Student: The target is a LysR domain-containing putative transcriptional regulator from Enterobacteriaceae, and the binder is an antibody Fv, a heavy chain (H:) paired with a light chain (L:). How does the starting design sit on the target?
Target sequence: MINSNRPIINLDLELLRTFVAVADRKTFSAAAETICRTQSAVSQQMQRLEQLVGKELFIRHGCNKLLTEYGFQLLRYARKILDFNDEACQTLIFNHCTSLGIAQKIVSCKSTKLSPW
Starting binder sequences: VH: EVKLQQSGAELVKPGASVKLSCTASGFDLYYNVVHWVKQRPGQGLEWIGRIRTYTRSTKYDPKFQGKATITVDMYSNIAYLRLTSLTSEDTAVYYCGRNDLFGEGFLWGAGTTVTVSS VL: DIELTQSPSSVPVTLGESVSISCRSSTSLLLLSGISFLYWFLQRPGQSPQLLIYYVSNRYSGVSDRFSGSGSGTDFTLRISRVEAGDFGVYYCLQLSYPPSTFGSGTKLEIK

In silico complex, binder last:
């Protein structure tokens, strides 16, 4: 046990990115395509996130994943955290922040045989 | 083919509202910034605002605060511009533009003409 | 809010000549990352704008090497060498360094 009464909890930005993608895409498989991961990896990340926060974030509704009330609240904060992270990286760090690295993977994964532009 | 498909021309009455759409085709709008730009007949480009699609974070030029609202539907891959309380000053071509995540590209839609007539 | 002042507002040019277009920012656009988000666009008559230059001096893919961007801080220049018929239209600078983002007033390049 930690000998502190209140341990500091750090939310993992990659878990939050996956979470936002799931919230926006309604299924784990669609989110996986969006972020260039396997459905199994997305499922494992969401299980880890729920364990970290101690609450269920999703409920099943047919084929879709719907947010719980706690899920909606976390989503609001997750978007703000990602927005500040990406703004800071754009302002302070030339093309080397974690969010830019994820975006580079996503762009490469989504390439078509046509001109990207 | 990678492009932004904008909705068709609008003829609207003063005081009405209009909602313009900008659909990404051939790429995912996720991890992008979508800008909206106004151009009145014979005039230059005016930046209205932008949305960071995956965070929903918006910024607007102060002169469009209360006039313009930018939203996205990430399920449908569409960005929207809503204009309210239309006047003749709102008669313009409205462009959407996608700035890639790194800021190394800027893709323009063909524009949507909005005509506000009494 | 950052103002971008373009000069001249119009410039008549003979085919084959070179021309420079100025964009001056009321505030430095240089971020601590070392990037200035300063862009140049060309809008030909009846068309959407198209990207020429990003980050002050980087030519976008497929843009002729006759176009070059330069400058720093508050003063930026687009140079067009050996002007061709397809270069006529209105040129705009845009800054994305600080919201609200702002366009310059435009510079019309026209046949002399």
């Amino acid at each position: 046990m930690i000998n502190s009464n209140r341990p500091i909890i750090n939310l993992d930005l990659e878990l939050l990115r996956t979470f936002v993608a799931v919230a926006d895409r309604k299924t784990f498989s669609a989110a996986a395509e969006t972020i260039c991961r396997t459905q199994s990896a997305v499922s494992q990340q969401m299980q880890r996130l729920e364990q970290l926060v101690g609450k269920e974030l999703f409920i099943r509704h047919g084929c879709n994943k719907l947010l719980t009330e706690y899920g909606f609240q976390l989503l609001r904060y997750a978007r703000k955290i990602l927005d500040f992270n990406d703004e800071a990286c754009q302002t302070l760090i030339f093309n080397h922040c974690t969010s830019l690295g994820i975006a580079q993977k996503i762009v490469s994964c989504k390439s078509t045989k046509l001109s990207p532009w | 083919e990678v492009k932004l498909q904008q909705s068709g021309a609008e003829l609207v009455k003063p005081g009405a509202s209009v909602k313009l759409s900008c659909t990404a085709s051939g790429f995912d709008l996720y991890y992008n910034v979508v800008h909206w730009v106004k151009q009145r007949p014979g005039q230059g480009l005016e930046w209205i605002g932008r949305i960071r699609t995956y965070t929903r974070s918006t910024k607007y030029d102060p002169k469009f605060q209360g006039k313009a609202t930018i939203t996205v539907d990430m399920y449908s891959n569409i960005a929207y511009l809503r204009l309210t309380s239309l006047t003749s000053e709102d008669t313009a071509v409205y462009y959407c533009g996608r700035n890639d995540l790194f800021g190394e590209g800027f893709l323009w839609g063909a524009g949507t003409t909005v005509t506000v007539s009494s | 809010d950052i103002e971008l002042t373009q000069s001249p507002s119009s410039v008549p040019v003979t085919l084959g000549e070179s021309v420079s277009i100025s964009c001056r920012s009321s505030t430095s656009l240089l971020l601590l990352s070392g990037i200035s988000f300063l862009y140049w666009f060309l809008q030909r008559p009846g068309q959407s704008p198209q990207l020429l230059i990003y980050y002050v001096s980087n030519r976008y893919s497929g843009v002729s090497d006759r176009f070059s961007g330069s400058g720093s801080g508050t003063d930026f220049t687009l140079r067009i060498s050996r002007v061709e018929a397809g270069d006529f239209g209105v040129y705009y600078c845009l800054q994305l360094s600080y919201p609200p983002s702002t366009f310059g007033s435009g510079t019309k390049l026209e046949i002399k």

Tutor: Mostly on helices. Residues are numbered sequentially along each chain. CDR-H1 and CDR-H2 lie over two charged stretches of the target: H:Asp28 pairs with Arg25 and Lys110, H:Arg52 with Asp83, and H:Arg56 with Asp24. CDR-H3 places H:Leu101 and H:Phe102 near the target's Leu100 and Ala103, while CDR-L1 runs along Gln90 to Phe94. Everything here, structures and binding effects alike, is computed; nothing has been measured. Each candidate is compared with the parent, the best design so far.

Student: Take H:T55P/H:S57G/L:I35L, two mutations in CDR-H2 and one in CDR-L1. Does the binder attach to the target better than before?

Tutor: No, it is predicted to attach far less well, so the parent stays. In the parent, H:Thr55 and H:Ser57 both hydrogen-bond to the target's Asp83, and L:Ile35 packs against Phe94. The variant's own placement is not reliable, so its new contacts can't be read. Proline and glycine both lack a side-chain hydroxyl, so lost bonds to Asp83 may contribute, but the three mutations can't be separated.

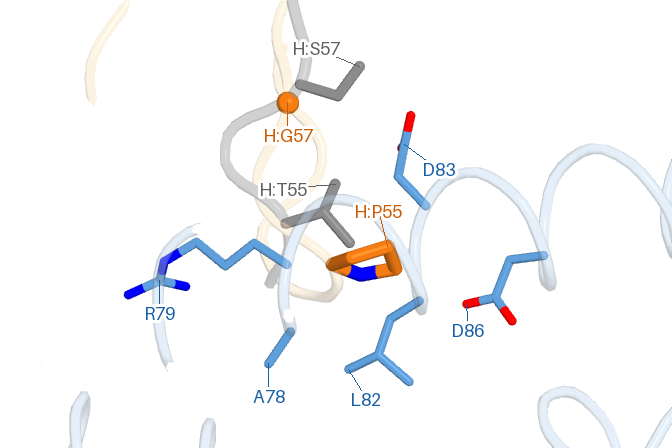
Old side chains in gray and new ones in orange for H:T55P/H:S57G, laid onto the earlier design's pose, with the target's Ala78, Arg79, Leu82, Asp83 and Asp86 in blue. Each close-up shows one of several predicted models, with close polar atoms joined by dashes; the text goes by what most predictions agree on, which may be fewer bonds.

Student: Summarise the binding consequence of H:T55I/H:F102N/L:Y60F, which touches CDR-H2, CDR-H3 and CDR-L2.

Tutor: Strongly reduced binding, by prediction; the parent is kept. H:Thr55 again starts with its hydrogen bond to Asp83, and H:Phe102 packs on the target's Leu100, Ala103 and Gln104. L:Tyr60 has no lasting contact to lose. The model can't place this variant dependably either. Isoleucine can't hydrogen-bond through its side chain, and asparagine is smaller and more polar than phenylalanine, so either change could plausibly hurt.

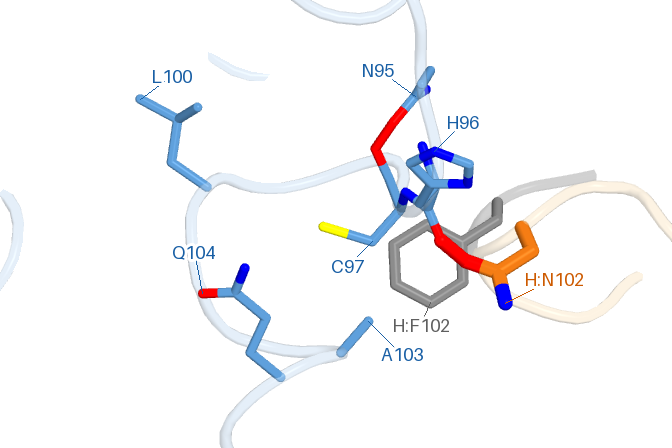
Close-up of H:F102N with the target's Asn95, His96, Cys97, Leu100, Ala103 and Gln104.

Student: How does H:T55S, alone in CDR-H2, fare against the parent?

Tutor: About equally, according to the prediction, and it is not carried forward. H:Ser55 keeps both the hydrogen bond to Asp83 and the packing on it, giving up only the contact with the target's Leu82. Elsewhere, H:Tyr30 gains a hydrogen bond to the backbone of Ala21 while H:Leu101 loses Ala103. The likely reason for the tie is that serine retains threonine's hydroxyl.

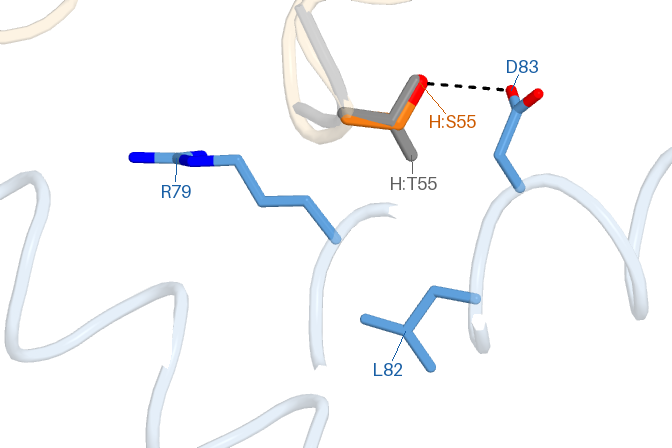
Close-up of H:T55S with the target's Arg79, Leu82 and Asp83.

Student: Does H:D28Y/L:L31Q/L:S33M, one mutation in CDR-H1 and two in CDR-L1, weaken the interaction?

Tutor: Yes, it is predicted to weaken it, and the parent stands. H:Asp28 begins with salt bridges to the target's Arg25 and Lys110. L:Ser33 shares a backbone-to-backbone hydrogen bond with Thr91 and packs on Leu92 and Ile93, whereas L:Leu31 only grazes Gln90 and Thr91. The new arrangement is too uncertain to interpret. Tyrosine carries no negative charge to offer those two basic residues, which may be part of the loss, though the light-chain mutations could matter too.

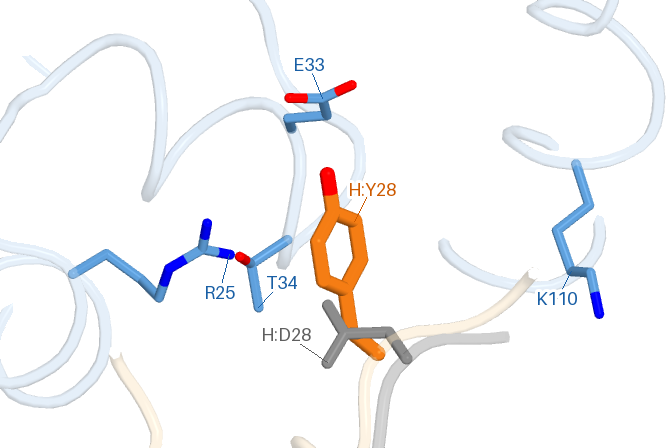
Close-up of H:D28Y with the target's Arg25, Glu33, Thr34 and Lys110.

Student: Where does H:Y54F/L:Y60S, in CDR-H2 and CDR-L2, land relative to the parent?

Tutor: Below it, in the prediction, so neither mutation is kept. H:Tyr54 hydrogen-bonds to the target's Asp86 and packs on it, and its backbone bonds to Arg79. L:Tyr60 makes no steady contact. Although this variant's pose is also unreliable, phenylalanine lacks the tyrosine hydroxyl, so a lost bond to Asp86 is a reasonable suspicion, not a proven cause.

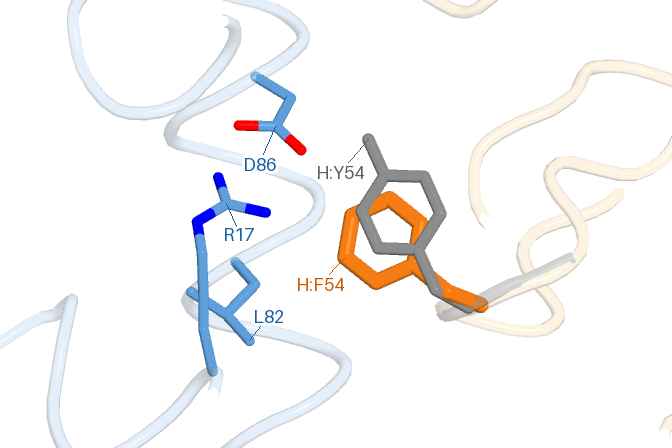
Close-up of H:Y54F with the target's Arg17, Leu82 and Asp86.

Student: With H:E104Y, a single mutation in CDR-H3, does the binder attach better than before?

Tutor: Yes, it is predicted to attach better, and H:Tyr104 joins the parent. The contacts explain little of this. H:Glu104 touches nothing steadily, and H:Tyr104 makes only a marginal contact with the target's Asn95. Meanwhile H:Arg52 loses a hydrogen bond to Gln90, and H:Leu101 loses its packing on Ala103.

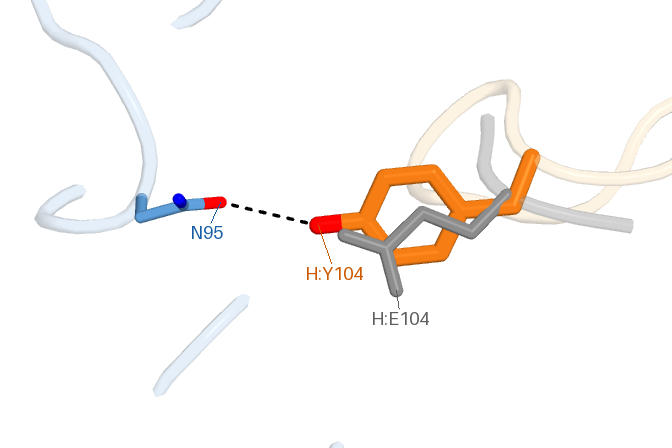
Close-up of H:E104Y with the target's Asn95.

Student: Summarise the binding consequence of H:F102Y, also in CDR-H3.

Tutor: Essentially unaltered binding, by prediction; the parent keeps H:Phe102. In this parent the phenylalanine packs on the target's Leu100 and Ala103, while tyrosine packs on Ala103 and Gln104. One aromatic ring replaces another, which probably explains why so little changes.

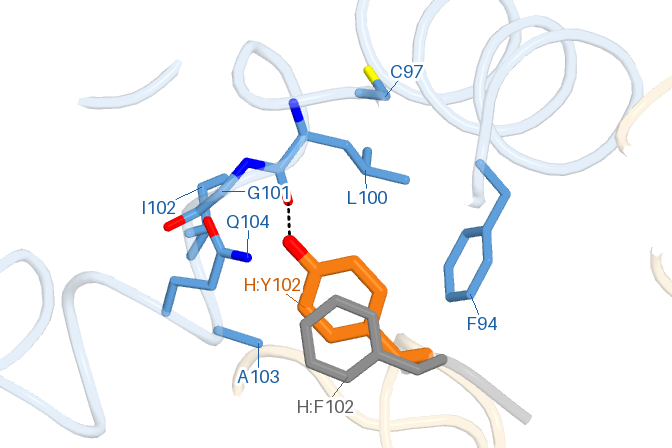
Close-up of H:F102Y with the target's Phe94, Cys97, Leu100, Gly101, Ile102, Ala103 and Gln104.

Student: How does H:D100F/L:S33N, pairing CDR-H3 with CDR-L1, fare against the parent?

Tutor: It fares better in the prediction, and both mutations are carried forward. H:Asp100 has no steady contact, whereas H:Phe100 packs on the target's Ile106 and Leu114. L:Asn33 keeps the backbone-to-backbone bond with Thr91, and its side chain now bonds to the backbone of Gln90 rather than that of Thr91. The whole pose shifts, bringing H:Phe102 against Cys89 and Gln90. Swapping a charged residue for an aromatic one beside nonpolar residues plausibly helps, but this candidate doesn't separate the two mutations.

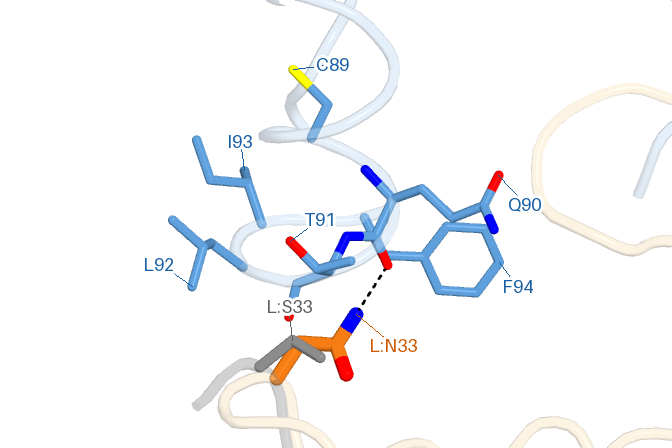
Close-up of L:S33N with the target's Cys89, Gln90, Thr91, Leu92, Ile93 and Phe94.

Student: Does H:F100P, changing only that CDR-H3 position, weaken the interaction?

Tutor: Yes, the predicted interaction weakens, and H:Phe100 stays. H:Pro100 holds no steady contact, so the packing on Ile106 and Leu114 disappears. The pose moves as well, and H:Phe102 loses Cys89, Gln90 and Phe94. Since this is the only mutation, the loss belongs to it, probably because proline is smaller and has no aromatic ring.

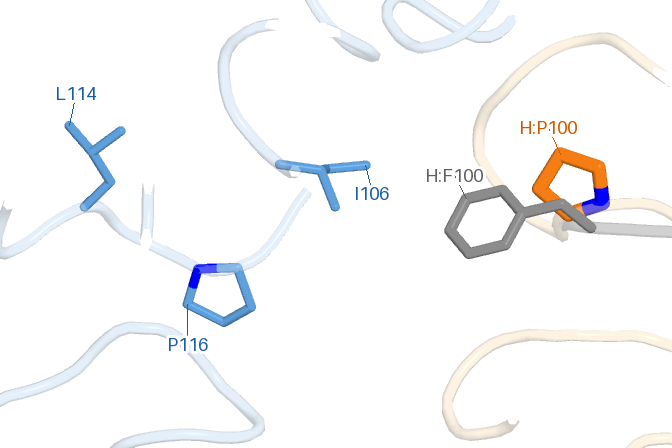
Close-up of H:F100P with the target's Ile106, Leu114 and Pro116.

Student: Where does H:D28N/H:T55S/L:N58Y land, with mutations in CDR-H1, CDR-H2 and CDR-L2?

Tutor: Above the parent, by prediction, so all three are carried forward. H:Asn28 gives up the salt bridge with the target's Arg25 and merely brushes Arg25 and Thr34. H:Ser55 keeps its bond to Asp83. L:Asn58 touches nothing steadily, but L:Tyr58 packs on His96 and Leu100, and H:Tyr31 gains packing and a hydrogen bond with Trp117. The added aromatic contact from L:Tyr58 is a plausible contributor, though the gain can't be assigned to any one mutation.

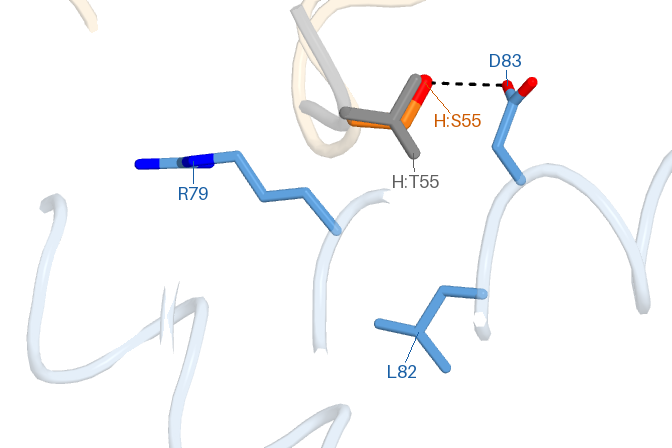
Close-up of H:T55S with the target's Arg79, Leu82 and Asp83.

Student: With H:Y30I/L:Y54I, one in CDR-H1 and one in the light-chain framework, does the binder attach better?

Tutor: No, it is predicted to attach far less well, and the parent is unchanged. H:Tyr30 hydrogen-bonds to the backbone of the target's Arg17 and Ala21 and packs on Val20, Ala21, Thr34 and Ile35. H:Ile30 keeps only Ala21 and Thr34. L:Tyr54 packs on Leu100, which L:Ile54 no longer reaches steadily. Isoleucine has neither hydroxyl nor ring, which fits the lost contacts, but the two positions changed together.

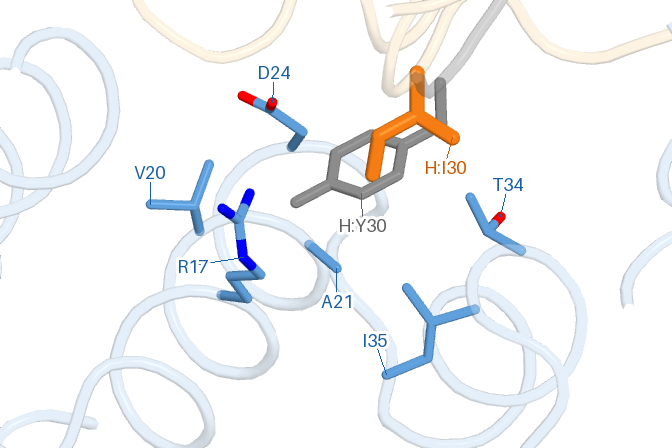
Close-up of H:Y30I with the target's Arg17, Val20, Ala21, Asp24, Thr34 and Ile35.

Student: Summarise the binding consequence of H:F102G, alone in CDR-H3.

Tutor: Reduced binding, by prediction; H:Phe102 stays. In the current parent it packs on the target's Asp86, Gln90, Phe94, Ser99, Ile102 and Trp117, and its backbone bonds to Gln90. H:Gly102 retains just a backbone hydrogen bond, now to Ser99. Glycine has no side chain to fill that space, the likeliest reason for the drop.

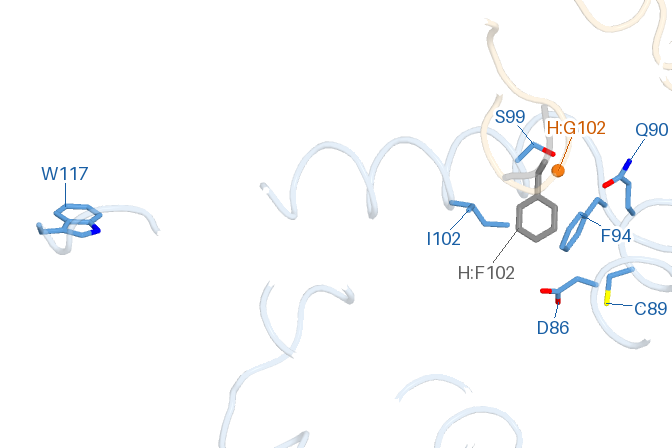
Close-up of H:F102G with the target's Asp86, Cys89, Gln90, Phe94, Ser99, Ile102 and Trp117.

Student: How does H:R56L/L:G34S, in CDR-H2 and CDR-L1, fare against the parent?

Tutor: Worse, the prediction says, so neither is adopted. H:Arg56 forms a salt bridge with the target's Asp24 and packs on Arg79, despite the like charge there. H:Leu56 keeps only the packing. L:Gly34 has a marginal contact with His96, which L:Ser34 doesn't hold. Uncharged leucine can't replace the salt bridge, a probable factor, although L:G34S came along with it.

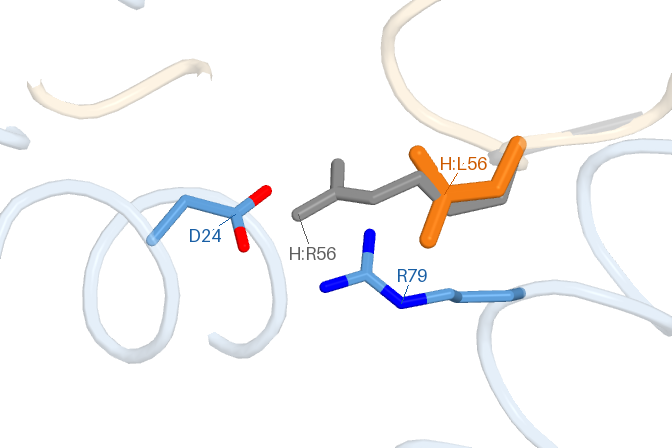
Close-up of H:R56L with the target's Asp24 and Arg79.

Student: Does H:F102Q, back in CDR-H3, weaken the interaction?

Tutor: Yes, predicted binding weakens, and the parent holds. H:Gln102 hydrogen-bonds to the backbone of the target's Cys89 and Ile93 but packs only on Phe94. H:Tyr31 also loses its contacts with Trp117. It seems the new polar bonds don't make up for the lost aromatic packing.

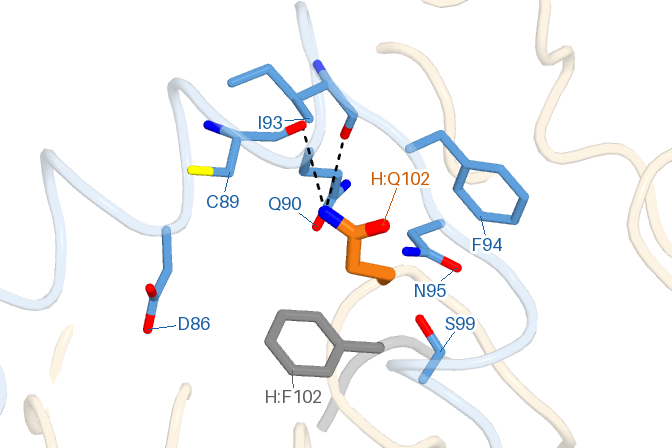
Close-up of H:F102Q with the target's Asp86, Cys89, Gln90, Ile93, Phe94, Asn95 and Ser99.

Student: Where does H:R56Y/H:F100K/L:Y58N land, with mutations in CDR-H2, CDR-H3 and CDR-L2?

Tutor: Far below the parent, by prediction, and none is kept. H:Tyr56 still packs on the target's Arg79 but loses the salt bridge with Asp24. H:Lys100 drops the packing on Ile106 and Val107, and L:Asn58 drops His96 and Leu100. Losing a charge pair and two aromatic contacts at once fits a large fall, without showing which matters most.

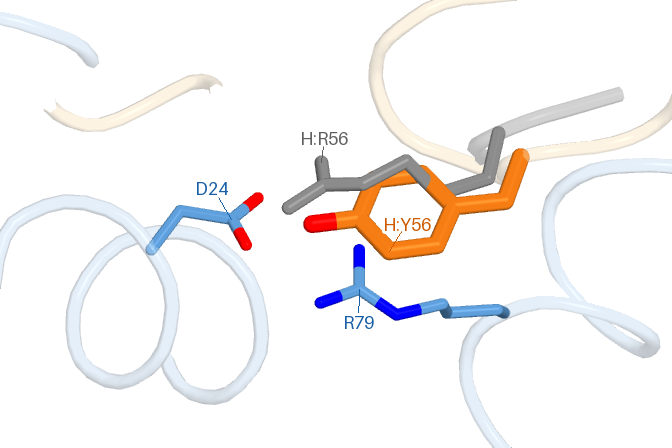
Close-up of H:R56Y with the target's Asp24 and Arg79.

Student: So which design ends up best?

Tutor: The parent that came out of H:D28N/H:T55S/L:N58Y. Relative to the start it carries those three plus H:E104Y, H:D100F and L:S33N, and it is predicted to bind far better than the starting design.
Final binder sequences: VH: EVKLQQSGAELVKPGASVKLSCTASGFNLYYNVVHWVKQRPGQGLEWIGRIRTYSRSTKYDPKFQGKATITVDMYSNIAYLRLTSLTSEDTAVYYCGRNFLFGYGFLWGAGTTVTVSS VL: DIELTQSPSSVPVTLGESVSISCRSSTSLLLLNGISFLYWFLQRPGQSPQLLIYYVSYRYSGVSDRFSGSGSGTDFTLRISRVEAGDFGVYYCLQLSYPPSTFGSGTKLEIK

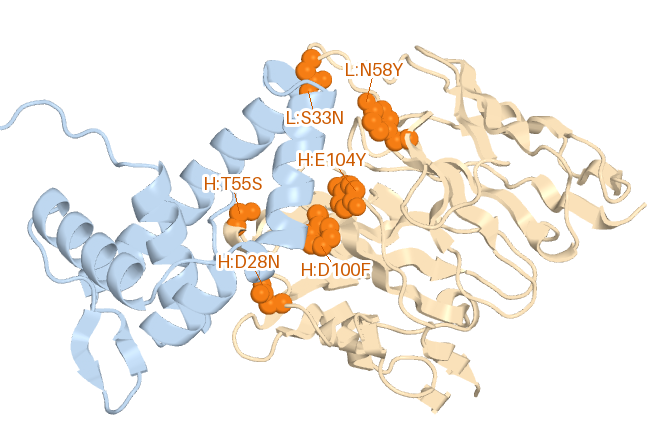
The whole final complex, with the target in pale blue, the binder in pale orange and the side chains that differ from the start as orange spheres.

Student: What does this target want from a binder?

Tutor: The predictions favor aromatic side chains in CDR-H3. At H:102, phenylalanine and tyrosine score alike in an earlier parent, while glycine and glutamine each lose on their own in the later one, so a ring should fill the space around the target's Gln90 and Phe94. At H:100, phenylalanine beats proline directly, and lysine appears only in a losing combination. Tyrosine at H:104 helps by itself, and in the final model it packs on Leu100, Ala103 and Val107.

CDR-H2 faces acidic residues. At H:55 a small hydroxyl side chain suits Asp83, with serine and threonine about equal; proline and isoleucine are best avoided, though both were tried only in company. Arginine at H:56 pairs with Asp24, and both replacements sit in weaker candidates. Tyrosine at H:54, near Asp86, and at H:30, near Ala21, also looks worth keeping, with the same caution.

The evidence is looser elsewhere. Asparagine at L:33 and tyrosine at L:58 arrive in improved combinations, so they are sensible choices rather than isolated gains. At H:28 the charge pair with Arg25 seems dispensable, since asparagine sits in the best design, but tyrosine there came with a loss. Overall, the predictions favor keeping aromatic packing and the partners of Asp24 and Asp83, and avoiding swaps that remove a ring, a hydroxyl or a positive charge from those places.